Scientist: What is the target?

Colleague: A hemerythrin-like domain-containing protein from Nitrospira, possibly just one domain of it. The site lies on its helices and mixes nonpolar side chains with polar and charged ones.

Scientist: Here is the target sequence: MAGLIQELKEHHVHLLSILQLAKLNGFATLETRELLRSARTTLLDHLRKEDLELYPVLRTAAAKNPAVKGTLDTFAADMADTSNLAIAFFKKCDQGGTDHDLSKEFGLLIAKLRSRIRREEELLYPLFEQLTAKPAA

And the starting design, a 66-residue minibinder: NAFVAELSGILREPQTSPGGLERIFERMVANLRRVFGRMPRLYRLLVRVARTLVDRRIEEVRRAAS

Backbone model:
Amino acid sequence: MAGLIQELKEHHVHLLSILQLAKLNGFATLETRELLRSARTTLLDHLRKEDLELYPVLRTAAAKNPAVKGTLDTFAADMADTSNLAIAFFKKCDQGGTDHDLSKEFGLLIAKLRSRIRREEELLYPLFEQLTAKPAA
Amino acid sequence: NAFVAELSGILREPQTSPGGLERIFERMVANLRRVFGRMPRLYRLLVRVARTLVDRRIEEVRRAAS
């Protein structure tokens, strides 16, 4: 079955795919609002899985290894900012913001999410895999 | 994310025929089935949205040709 990192990467594919189609479709339709609710659920489940299964391992390693701590500290600050922006955006969508305002904010959110996802997949997730790897028997 | 990159690239390419856009739709559906096939309600919603996006593009192409 898929491991933790593969599952987290699948969440990234799901999230970005939903958000891109929602952006192209526009905010005037019920389908887009339904997509954004699905994206919010995907994001919250993803963040919960990281908090329960990823970060405890990284924090334990960081207590023993300054290089891991440095990497983790960089991601902690960026993660909170991006997550808060996304949650605030989805809340505005539920509250009925204007299409013009939401479209501009959504473009900025997608760009931030892409950047964070790239950094997670290139830096953070490989670090986790190194820390949890077992030697071949 | 390969699917998102492919979606953006496909929709931005200069397409001059409705037939080409229907083939793009078929490719989008295949990718959506691969990614979301185990979530059937979400998959069907995404296919409906993809249908709408491609239809808008076909209409634009037909208007530009008239």

Colleague: All the structures and binding effects we discuss come from computation, not measurement. Each round is compared with the working design, the best one up to that point.

Scientist: The binder's V35, in helix 2, rests against the target's V13. What happens to binding with V to N at position 35?

Colleague: It probably deteriorates. N35 still meets V13, and its backbone hydrogen bonds to the target's H14, but a small polar amide is presumably a poorer partner for valine. V35 stays.

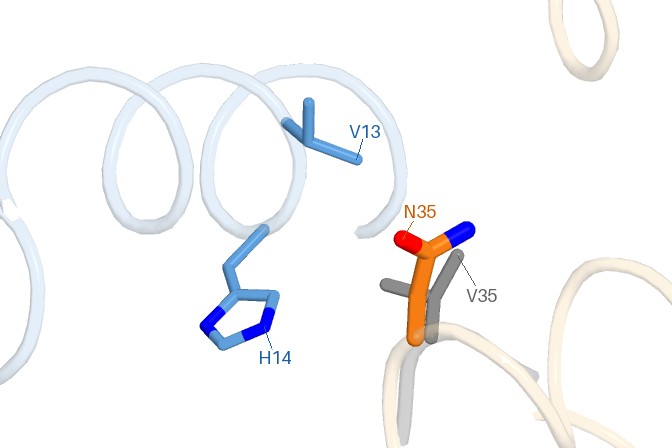
V to N at binder position 35 near target V13 and H14, with the old side chain gray, the new one orange and target residues blue. These views use one predicted model apiece and draw its polar contacts as dashes; the description keeps to bonds found in a majority of the models.

Scientist: Our L42, in helix 3, only grazes the target's I18, L35 and S38. If I skip L to F at position 42, do I miss a better binder?

Colleague: No, predicted binding declines sharply. The variant has no reliable placement on the target, perhaps because the rigid ring needs more room than leucine.

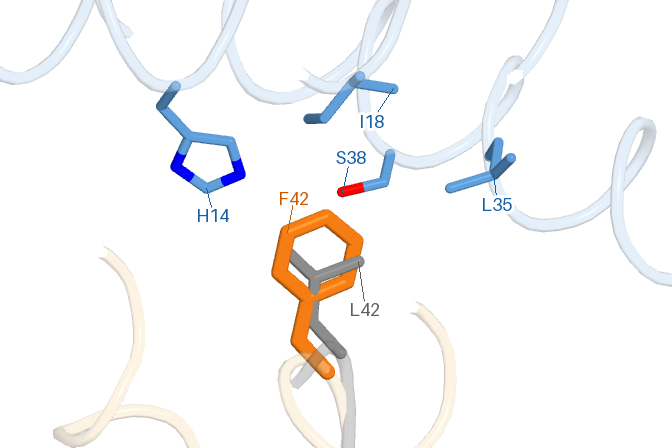
L to F at position 42, with target H14, I18, L35 and S38.

Scientist: On the same helix, L46 lies against the target's L21 and L35. Suppose I introduce L to R at position 46?

Colleague: Expected binding decreases greatly, and no convincing complex emerges. A long, charged side chain likely fits badly among those leucines.

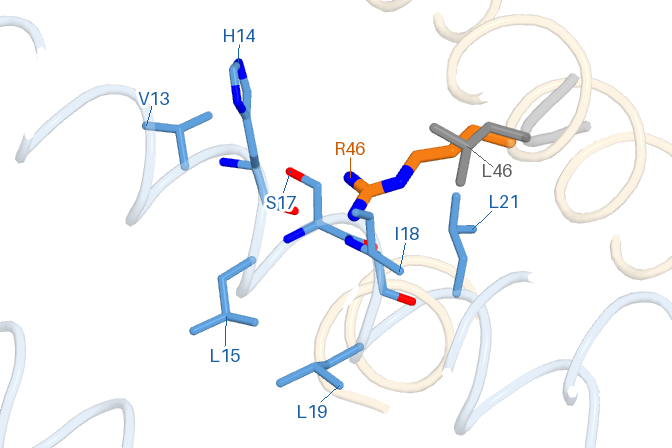
L to R at position 46, overlaid on the earlier design's pose, with target residues including I18 and L21.

Scientist: Further along helix 3, L53 touches the target's L24 and N25. Would L to Y at position 53 bind better or worse?

Colleague: Worse, by prediction. Y53 keeps L24 but loses N25. Our V49 gains the target's L21, but our R56 loses its hydrogen bond to the N25 side chain, and our V4 leaves the target's S17 and Q20. The larger ring may be shifting the binder.

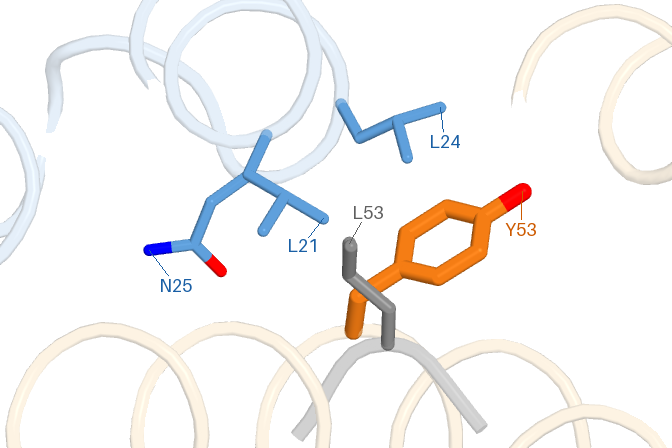
L to Y at position 53, with target L21, L24 and N25.

Scientist: Our L11, in helix 1, has no consistent target contact. Weaker or stronger with L to E at position 11?

Colleague: Weaker, in the model. E11 reaches the target's L24, and our L42 and V49 gain contacts, but V4 again leaves S17 and Q20, and L53 leaves N25. A carboxylate beside leucine is plausibly a poor match.

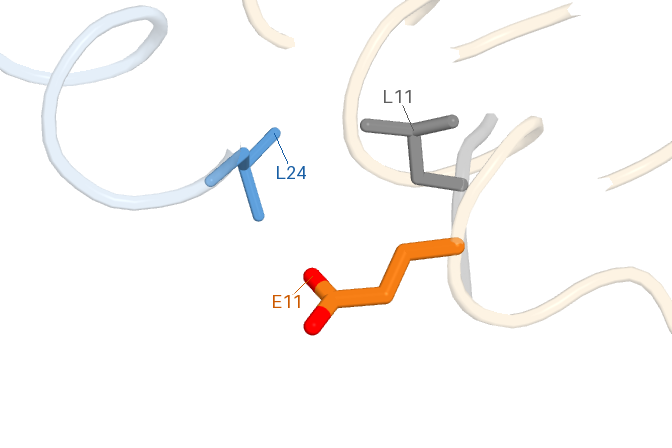
L to E at position 11, with target L24.

Scientist: R56, in helix 3, hydrogen bonds to both the backbone and side chain of the target's N25. What does R to A at position 56 do?

Colleague: Binding probably deteriorates a great deal. Alanine makes no lasting contact, our L53 loses N25, and our V49 loses the target's L35. That suggests arginine anchors this end of the helix.

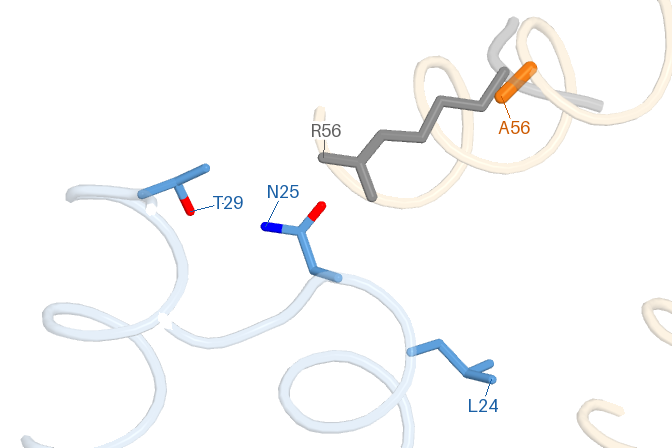
R to A at position 56, with target L24, N25 and T29.

Scientist: Our F36, in helix 2, lies across the target's H14, S17 and I18. Would leaving out F to V at position 36 cost me a better binder?

Colleague: No, modelled binding falls steeply. V36 reaches only H14. Our R38 gains a salt bridge to the target's E10, and our L46 trades L35 for I18, while our L45 loses E31. Valine seems too small to fill the ring's space.

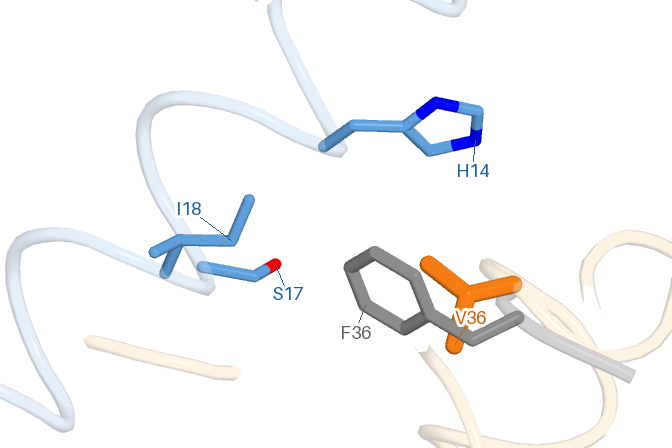
F to V at position 36, with target H14, S17 and I18.

Scientist: In helix 3, L45 sits against the target's E31, E34 and L35. I plan on L to E at position 45. What happens?

Colleague: Predicted binding decreases sharply, with no trustworthy pose. The mutation would put a negative charge beside two glutamates, so repulsion is a likely cause.

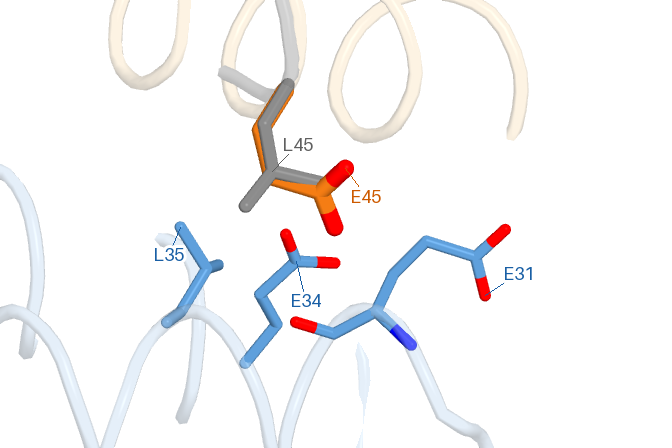
L to E at position 45, overlaid on the earlier design's pose, with target E31, E34 and L35.

Scientist: Back to F36, over the target's H14, S17 and I18. Is F to W at position 36 better or worse?

Colleague: Far worse, as computed, and its placement is uncertain. Tryptophan is aromatic too, but may be too bulky. Together with valine, it suggests a narrow tolerance for size.

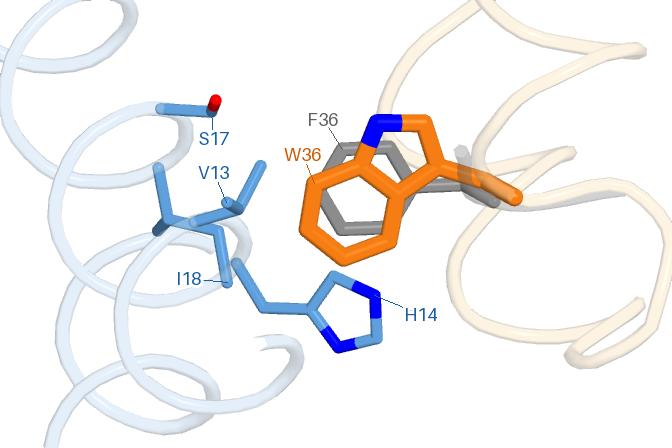
F to W at position 36, with target V13, H14, S17 and I18.

Scientist: Our N31, also in helix 2, makes no regular target contact. Weaker or stronger with N to Y at position 31?

Colleague: Stronger, the prediction says. Y31 hydrogen bonds to the target's S17. Tyrosine's extra length probably bridges a gap that asparagine cannot. Y31 joins the working design.

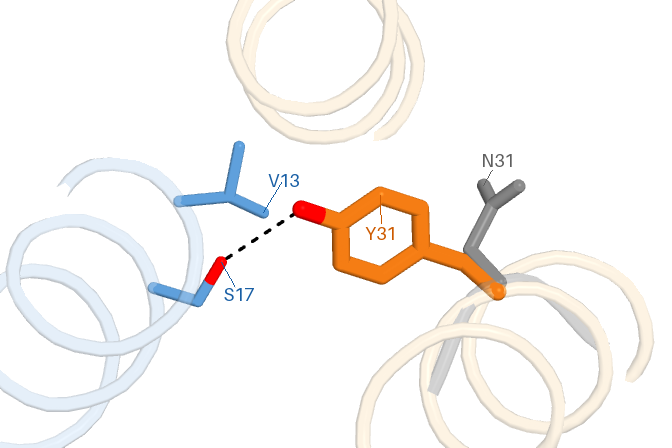
N to Y at position 31, with target V13 and S17.

Scientist: With Y31 in place, our L42 touches the target's S38. What does L to F at position 42 do now?

Colleague: Binding probably deteriorates, again by a lot. This time the ring settles against I18, L35 and S38, so the added contacts don't explain the loss. Crowding remains a possibility. L42 stays.

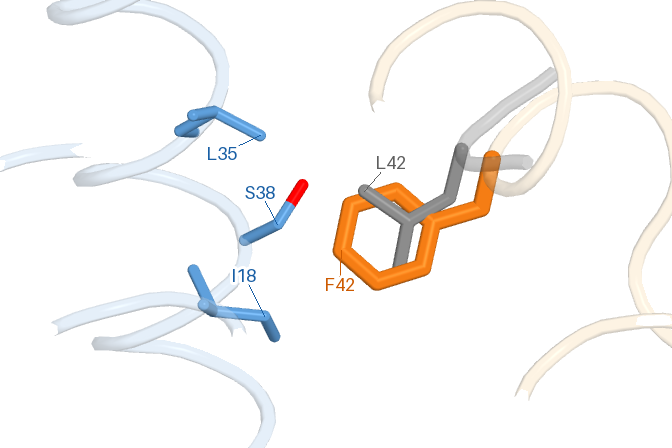
L to F at position 42, with target I18, L35 and S38.

Scientist: Our L46 still meets the target's L21 and L35. Would I miss an improvement by skipping L to Y at position 46?

Colleague: No, expected binding drops heavily, and the binder finds no dependable pose. Like arginine, tyrosine is larger and more polar than leucine, and this spot appears to want a compact, nonpolar group.

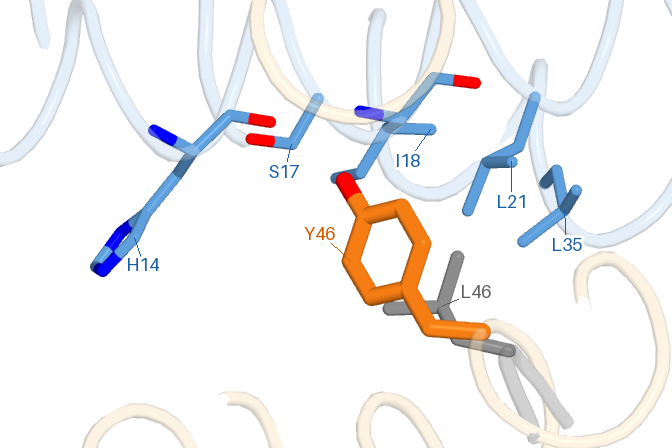
L to Y at position 46, overlaid on the earlier design's pose, with target residues including L21 and L35.

Scientist: F3, early in helix 1, now rests on the target's V13. Say I introduce F to P at position 3?

Colleague: Predicted binding increases. P3 keeps the V13 contact, and our distant R56 now also nestles against N25. Proline often suits a helix's first turn and may steady it, though the contacts alone give no clear reason. P3 is carried forward alongside Y31.

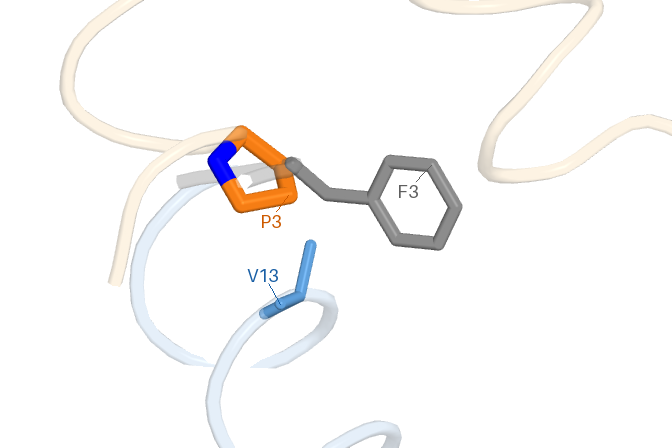
F to P at position 3, with target V13.

Scientist: Our M39, in the loop between helices 2 and 3, leans on the target's H14. Better or worse with M to Q at position 39?

Colleague: Neither; the prediction is about the same. Q39 hydrogen bonds to H14, as does the backbone of our V35. Histidine accepts both polar and nonpolar partners, so the trade may be even. M39 stays.

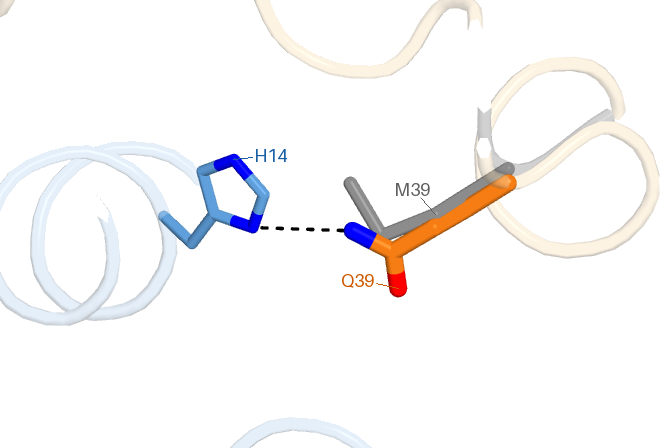
M to Q at position 39, with target H14.

Scientist: F36 still covers the target's H14, S17 and I18. Weaker or stronger with F to R at position 36?

Colleague: Much weaker in the model, with no credible docked arrangement. A flexible, charged chain probably cannot replace a flat, nonpolar ring. Phenylalanine seems to have both the size and the chemistry for this spot.

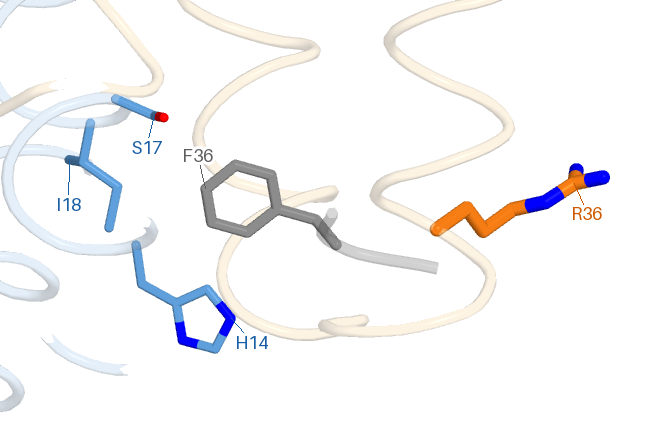
F to R at position 36, overlaid on the earlier design's pose, with target H14, S17 and I18.

Scientist: Our S8, in helix 1, hydrogen bonds to the target's Q20. What happens with S to E at position 8?

Colleague: Binding probably stays level. E8 lies against Q20 and forms a salt bridge with the target's R114, but the hydrogen bond goes, and our R56 loses its packing against N25. The gains and losses may cancel, so S8 stays.

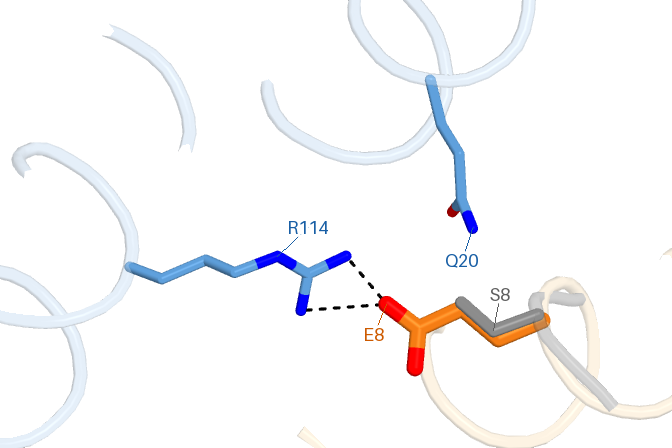
S to E at position 8, with target Q20 and R114.

Scientist: Our V49, in helix 3, sits among the target's L21, N25, E31 and L35. Would dropping V to L at position 49 mean missing a better binder?

Colleague: No, computed binding declines greatly. L49 retains only N25 and L35, and our R56 loses both its packing and its hydrogen bond with the N25 side chain. One extra carbon may be enough to push the helix out of place.

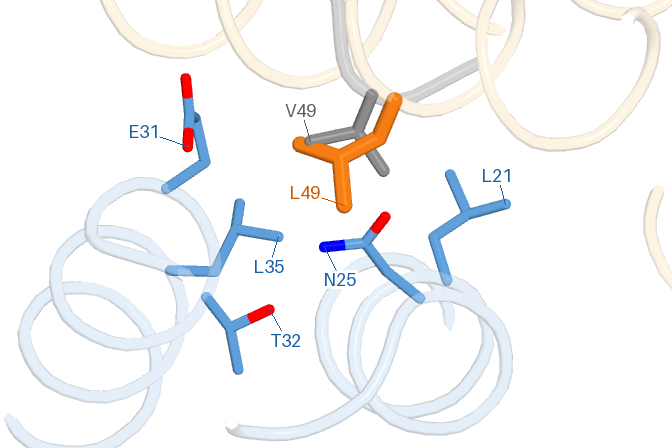
V to L at position 49, with target L21, N25, E31, T32 and L35.

Scientist: Our V35 still touches the target's V13. What if I introduce V to Y at position 35?

Colleague: Expected binding stays put. Y35 keeps V13 and gains a backbone hydrogen bond to H14, while our L32 loses the target's L21. Asparagine made the same bond and fared worse, so nonpolar surface against V13 probably matters more. V35 stays.

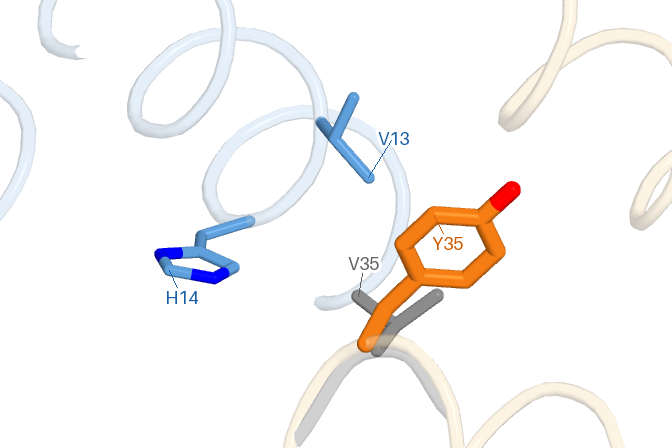
V to Y at position 35, with target V13 and H14.

Scientist: Which design comes out best overall?

Colleague: The one with N to Y at position 31 and F to P at position 3. It has a confidently modelled interface and is predicted to bind far better than the start.

Its sequence is: NAPVAELSGILREPQTSPGGLERIFERMVAYLRRVFGRMPRLYRLLVRVARTLVDRRIEEVRRAAS

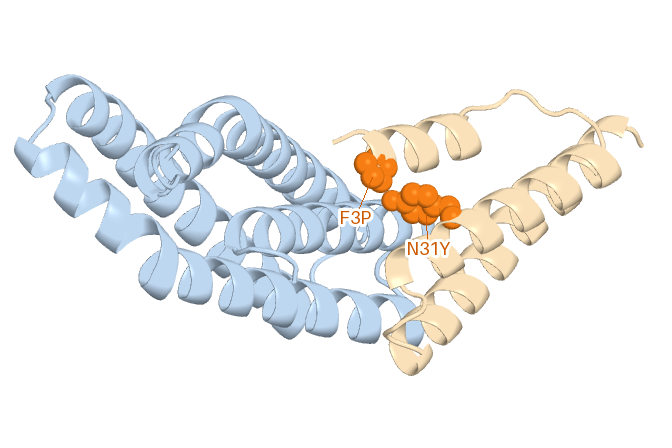
The final complex, with the target pale blue, the binder pale orange and the side chains that differ from the start as orange spheres.

Scientist: So what does this target want from a binder?

Colleague: The predictions favor a closely fitted nonpolar core. That means phenylalanine at binder position 36 over the target's H14, S17 and I18, and on helix 3, leucines at 42, 45, 46 and 53 with a small valine at 49, facing the region around the target's L21, L24 and L35. Around that core, they favor R56 bonding to the target's N25, Y31 reaching its S17, and proline at 3 beside its V13.

Positions 8 and 39 tolerate the polar swaps tried, and 35 takes valine or tyrosine but does worse with asparagine. The predictions argue against extra bulk at 36, 42, 46, 49 and 53, shrinking 36 or 56, and charge at 11, 36, 45 or 46. A new contact helps only if the surrounding fit holds.